# Point mutations in a minibinder against a Tepidibacter HMA2 domain-containing protein

Target, an HMA2 domain-containing protein from Tepidibacter: MFDIVSFAAIHLKKFKVIHKLPGRLRIKVPNMNKVNKDVVSYEKYLTEAINILPGIKDVNYNYISGNILLTYDTKVTCEKQVLVWLDKIWEISIKNRKFIEENAANNMDYVADNIRYQLKKEADNI

Starting minibinder, 90 residues: SDEDLSEEEKEAKREEYLSRLQKLNADLEEEKEANQGELEALDKIYDEIDAAMNEAQALIDANKFEELKKLTEATEAGYDESVARIRAAN

The site lay mostly on the target's β-strands. It offered the nonpolar side chains of Ile18 and Leu21, the ring of His19, the positive charges of Arg24, Arg26 and Lys28, the amides of Asn62 and Asn67, and a loop bearing Ile64 and Ser65. The binder met this surface with its first and second helices.

The structures and effects on binding described here were all computed, not measured. Each mutant was made from the best design so far, called the incumbent, and compared with it.

1. The D50S mutant was predicted to bind about as strongly as the incumbent, the starting design. Asp50, on the binder's second helix, had formed a salt bridge with target Arg26 and a hydrogen bond with Asn62. Serine gave up the salt bridge but bonded to Asn62 through both side chain and backbone, while binder Asp43 lost its backbone hydrogen bond to target His19. The charge at position 50 seemed dispensable, but with no gain, aspartate stayed.

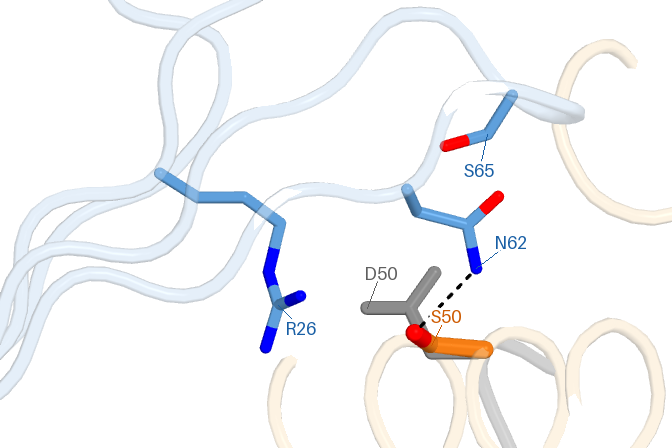
D50S beside target Arg26, Asn62 and Ser65, with the old side chain in gray, the new one in orange and target residues in blue. In every panel, a dashed line is a polar contact in that particular model; only those that persist from model to model count as bonds in the text.

2. Introduced into this binder, M53S was a predicted improvement for binding. Met53, on the second helix, had rested against target Asn62, Ile64 and Ser65, whereas serine touched only Ile64. Elsewhere, binder Asn25 now packed against target Ser65, and binder Asp50 against target Asn62. Removing bulk may have let the neighboring residues settle closer to the loop. This mutant became the incumbent.

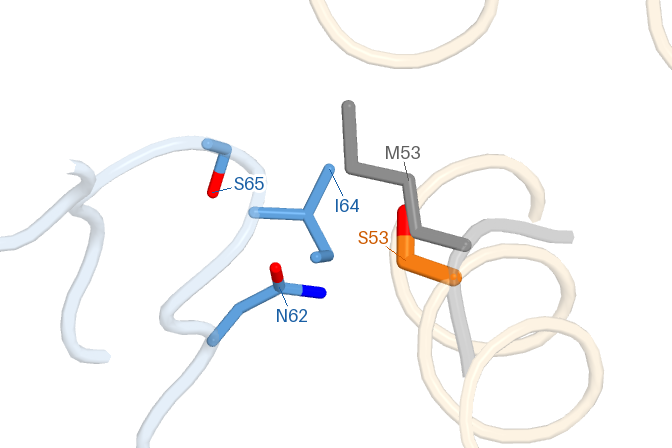
M53S with target Asn62, Ile64 and Ser65.

3. In the model, binding by the E29K mutant was severely impaired. Glu29, on the first helix, had formed a salt bridge with target Lys28, and the lysine replacing it found no stable partner. Reversing the charge probably turned attraction into repulsion. Glutamate was retained.

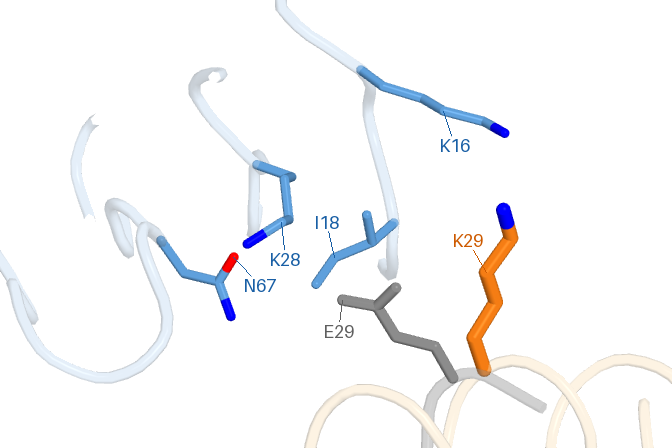
E29K with target Lys16, Ile18, Lys28 and Asn67.

4. The E29R mutant was expected to engage the target far less strongly than the incumbent did. Arginine likewise forfeited the salt bridge to target Lys28 and made no lasting contact. Binder Lys32 also lost its packing and hydrogen bond with target Ile18. The similar outcomes for lysine and arginine suggested that positive charge was the problem, and Glu29 stayed.

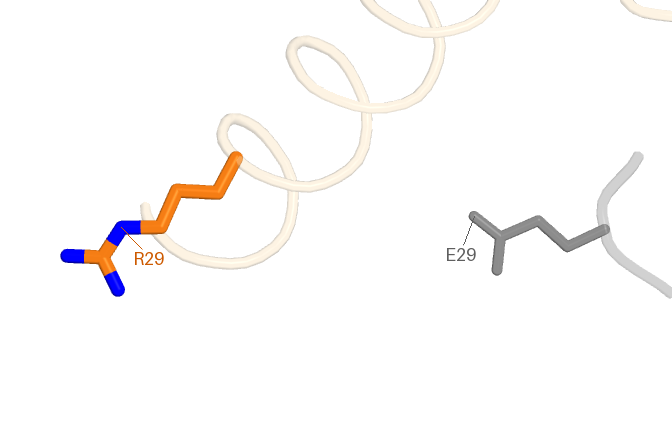
E29R, with the old binder superimposed on the new pose and no target residue near enough to be drawn.

5. In the computational screen, E40L was predicted to weaken binding. Glu40, on the second helix, had packed against target Leu21, and leucine did the same. Pairing nonpolar side chains might have been expected to help, and the contacts did not explain the setback. The mutation was discarded.

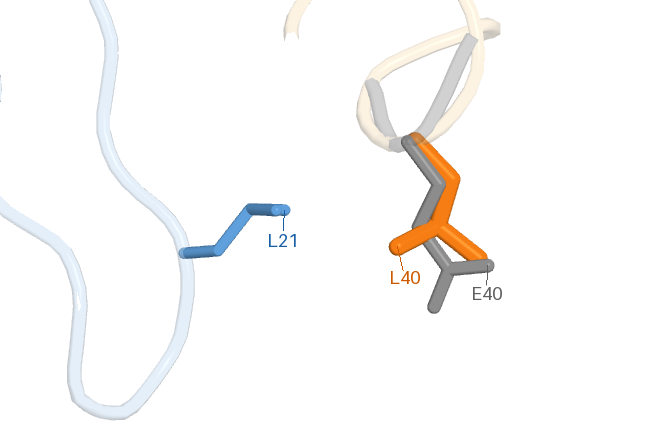
E40L beside target Leu21.

6. The E40D mutant was computed to bind much less strongly than the incumbent. Aspartate kept the charge of Glu40 but, being one methylene group shorter, only grazed target Leu21. With the leucine result, this suggested that neither charge nor nonpolar contact sufficed alone, and that glutamate's combination of reach and acidity suited the position. Glu40 was kept.

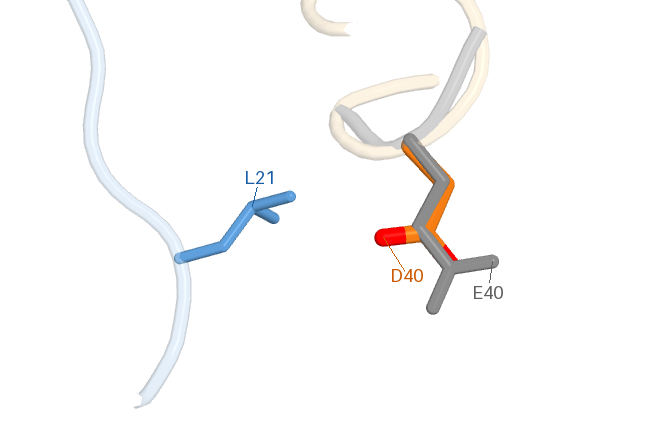
E40D beside target Leu21.

7. D50Y was a large setback for predicted binding. In the incumbent, Asp50 had combined a salt bridge to target Arg26 with hydrogen bonding and packing at Asn62. Tyrosine preserved only the packing, and binder Asn25 lost its hydrogen bond to target Asn67. Since serine had been tolerated without the salt bridge, the likelier causes were the ring's bulk and the lost hydrogen bonding to Asn62. The incumbent stood.

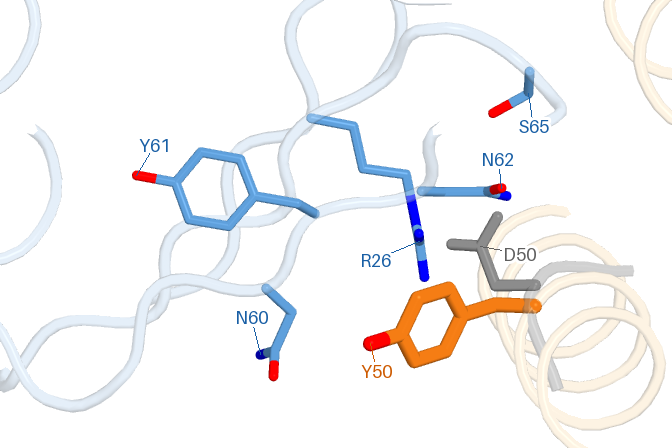
D50Y with target Arg26, Asn60, Tyr61, Asn62 and Ser65.

8. Modelled binding was impaired in the L39Q mutant. Leu39, on the second helix, had packed against target His19 and bonded to it through the binder backbone. Glutamine kept these contacts and added a side-chain hydrogen bond to His19. An amide must shed water to enter an interface, and the new bond may not have repaid that cost. Leucine remained.

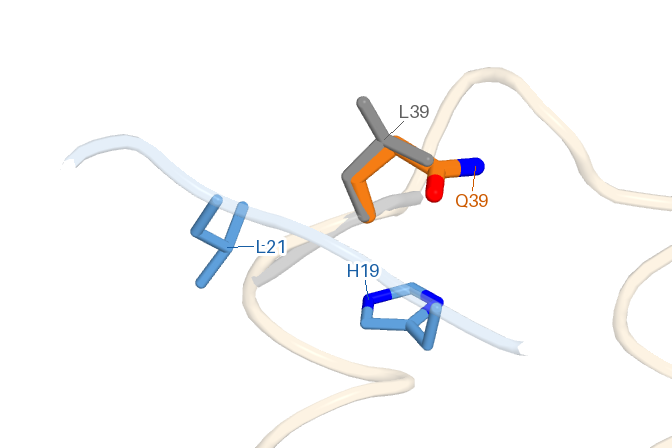
L39Q with target His19 and Leu21.

9. The K32L mutant was predicted to engage the target much more weakly than the incumbent did. Lys32, on the first helix, had donated a hydrogen bond to the backbone of target Ile18 and packed against Ile18 and His19. Leucine kept only the His19 packing, and binder Leu42 lost its own contact with that ring. The position appeared to need a side chain capable of hydrogen bonding. The mutation was dropped.

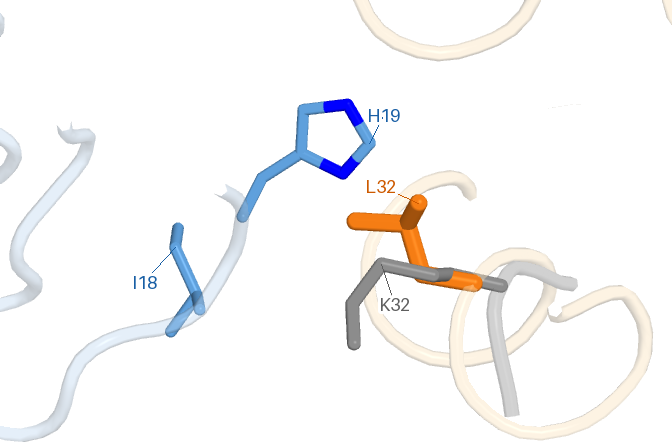
K32L with target Ile18 and His19.

10. The calculations indicated that K32D would strengthen binding. Aspartate gave up lysine's contacts with target Ile18, but hydrogen-bonded to His19 while still packing against it. Binder Glu29 gained packing against target Ile18 and a hydrogen bond to Asn67. These gains apparently outweighed the loss of binder Gln22's hydrogen bond to the target Ile64 backbone and of binder Asp50's packing against target Asn62. An acid probably also suited this positively charged face better than lysine had. The mutant, carrying M53S+K32D, became the incumbent.

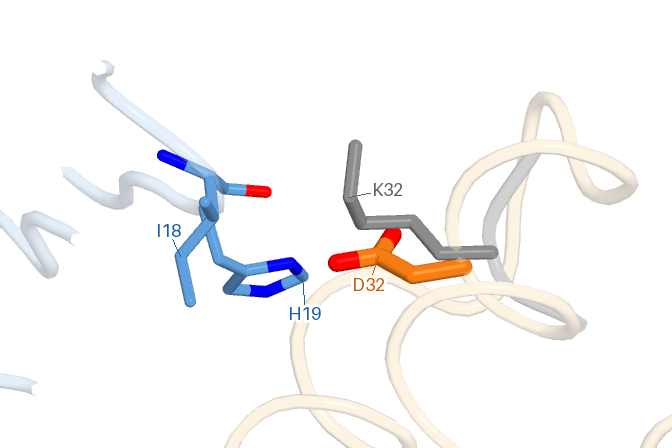
K32D with target Ile18 and His19.

11. The L39F mutant was expected to bind about as strongly as the incumbent. Phenylalanine reproduced leucine's packing and backbone hydrogen bond at target His19. Set against the glutamine result, this suggested that nonpolar character mattered more here than exact shape. The mutation was not carried forward.

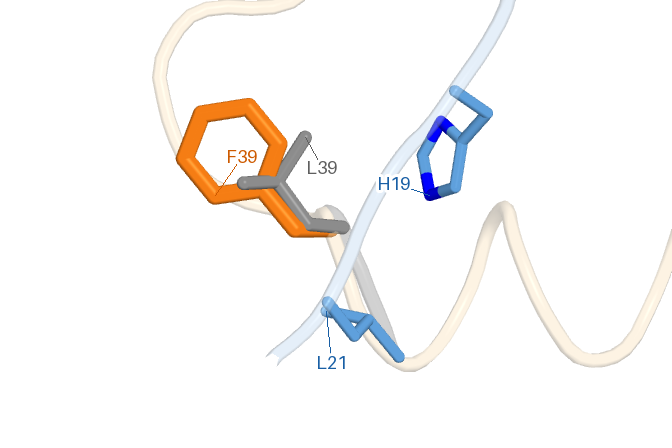
L39F with target His19 and Leu21.

12. Q22V was a neutral change for predicted binding. Gln22, on the first helix, now only packed against target Ile64, a role that valine could also fill. Binder Asp50 regained packing against target Asn62, while binder Glu29 lost its hydrogen bond to target Asn67. The amide at position 22 seemed inessential, though the incumbent kept it.

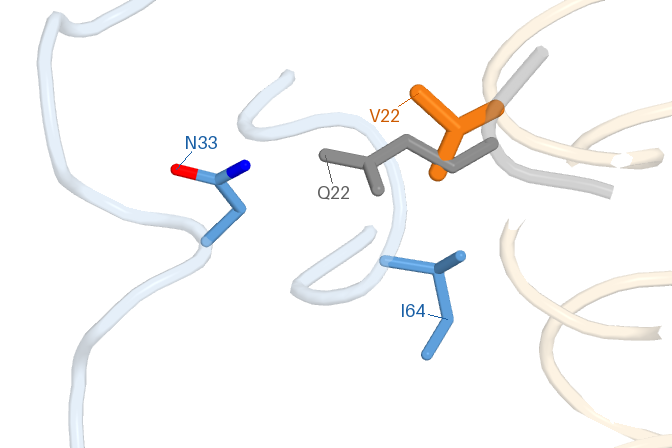
Q22V with target Asn33 and Ile64.

13. In the model, binding by the S53Y mutant was impaired. Ser53 had touched only target Ile64, whereas tyrosine spread across Asn62, Ile64 and Ser65, as methionine once had. Both large residues made broader contact than serine yet fared worse, which suggested that bulk here hindered the fit of the rest of the binder. Serine stayed.

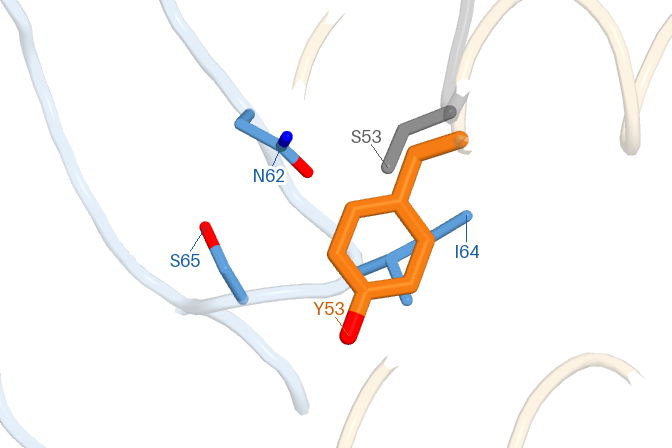
S53Y with target Asn62, Ile64 and Ser65.

14. The N25H mutant was computed to engage the target about as strongly as the incumbent did. Asn25, on the first helix, had packed against target Ser65, and histidine maintained that contact. Binder Gln22 recovered its hydrogen bond to the backbone of target Ile64, without evident benefit. There appeared to be room for a ring, but the mutation was not adopted.

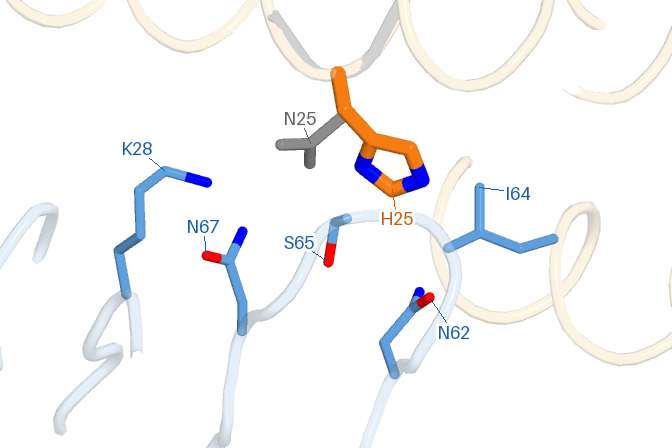
N25H with target Lys28, Asn62, Ile64, Ser65 and Asn67.

15. Y46W was predicted to leave binding essentially unchanged. Tyr46, on the second helix, had lain against target Ile18, His19 and Arg26, a surface well suited to an aromatic ring, and tryptophan covered the same residues. Binder Gln22 gained a hydrogen bond to the target Ile64 backbone, and binder Asn25 one to target Lys28. Binder Glu29 formed a salt bridge with target Lys16 but lost its bond to Asn67. The rearrangement brought no net gain, so tyrosine was kept.

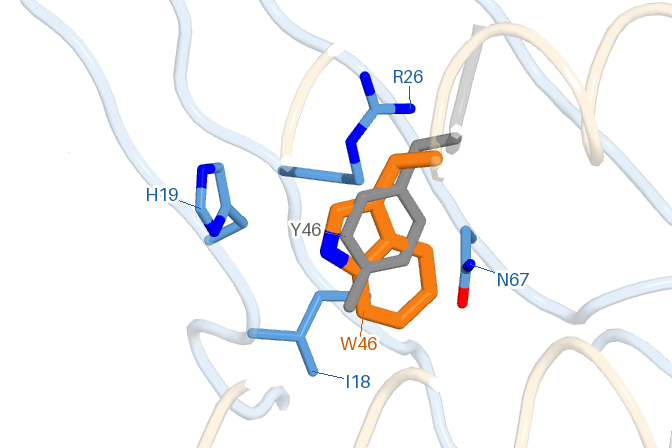
Y46W with target Ile18, His19, Arg26 and Asn67.

16. The N25S mutant was predicted to bind about as well as the incumbent. Serine packed against target Ser65, just as asparagine and histidine had. This contact seemed undemanding about size, at least among polar residues. The incumbent was unchanged.

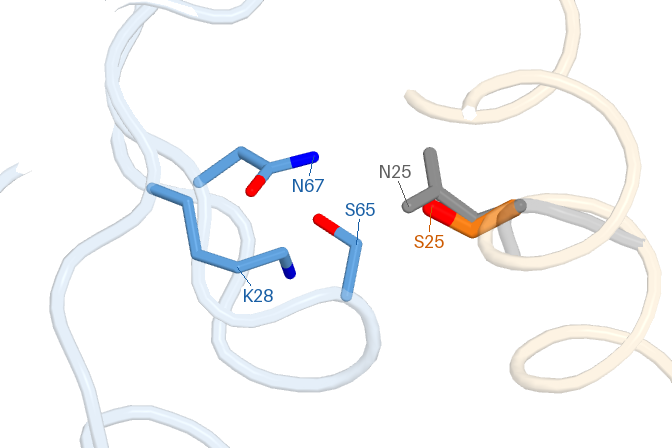
N25S with target Lys28, Ser65 and Asn67.

17. Introduced into the binder, L39M was neutral for modelled binding. Methionine preserved leucine's packing and backbone hydrogen bond at target His19. It resembles glutamine in length and flexibility but is nonpolar, which supported the view that polarity had been glutamine's drawback. Leu39 was retained.

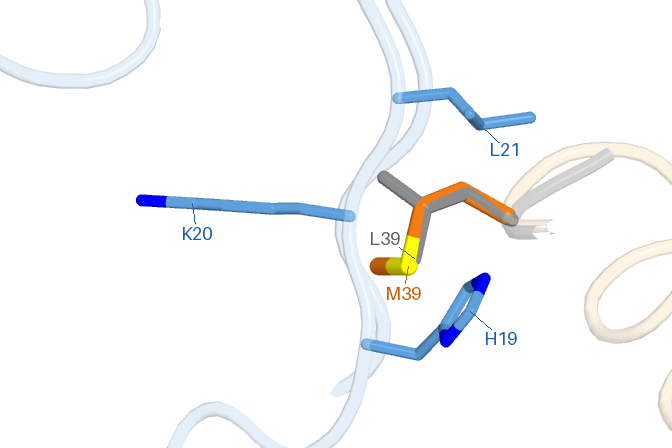
L39M with target His19, Lys20 and Leu21.

18. Predicted binding was about the same for the D50T mutant. Threonine lost aspartate's salt bridge to target Arg26, but kept the hydrogen bond to Asn62 and packed against that residue. Binder Glu29 lost its bond to target Asn67. As with serine, a compact side chain that could bond to Asn62 seemed sufficient. Asp50 stayed.

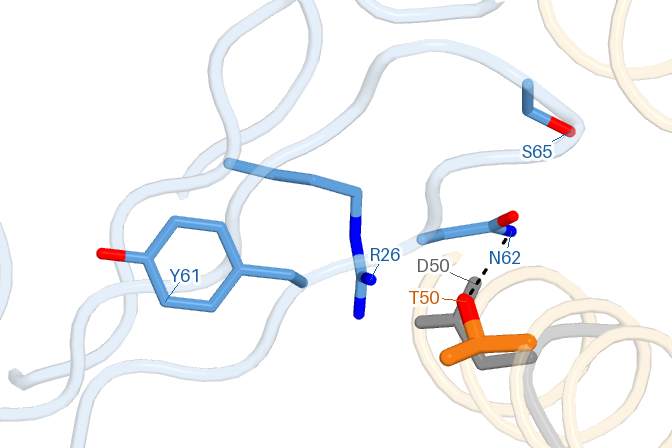
D50T with target Arg26, Tyr61, Asn62 and Ser65.

The best design overall was mutant 10, carrying M53S+K32D. It was predicted to bind far better than the starting design, and its interface was modelled with confidence.

Final sequence: SDEDLSEEEKEAKREEYLSRLQKLNADLEEEDEANQGELEALDKIYDEIDAASNEAQALIDANKFEELKKLTEATEAGYDESVARIRAAN

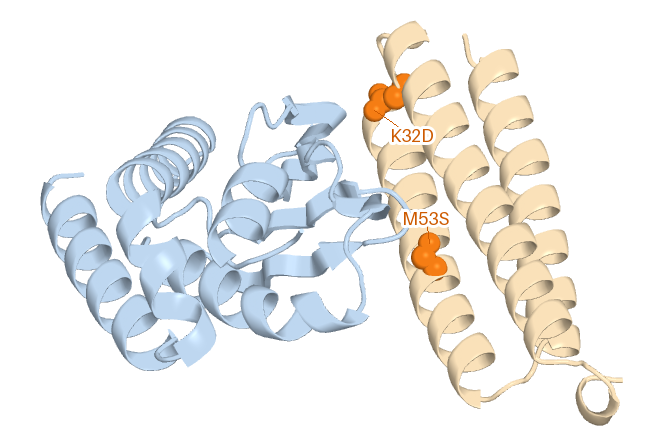
The final complex, with the target in pale blue, the binder in pale orange and the side chains that differ from the start as orange spheres.

The predictions favored a binder that met this target's positive charges with acids. Binder Glu29 paired with target Lys28, and lysine or arginine in its place was strongly disfavored. Binder Asp43 and Asp47 formed salt bridges with target Arg24 and Arg26, although neither was mutated, so their importance was inferred from contacts alone.

Around target His19, the predictions favored aspartate at binder position 32 over lysine, with leucine the poorest choice. Position 39 called for a nonpolar residue such as leucine, phenylalanine or methionine, rather than glutamine. Tyrosine and tryptophan served equally at position 46, the only residues tried there. Beside target Leu21, position 40 did best with glutamate, worse with leucine and far worse with the shorter aspartate.

Near target Asn62 and the Ile64 loop, the predictions favored compact side chains: aspartate, serine or threonine to hydrogen-bond from binder position 50, and serine at 53. Positions 22 and 25 tolerated the substitutions tried. The main features to avoid were positive charge facing target Lys28, a nonpolar residue at binder position 32, a polar amide at 39, and bulk at 50 or 53.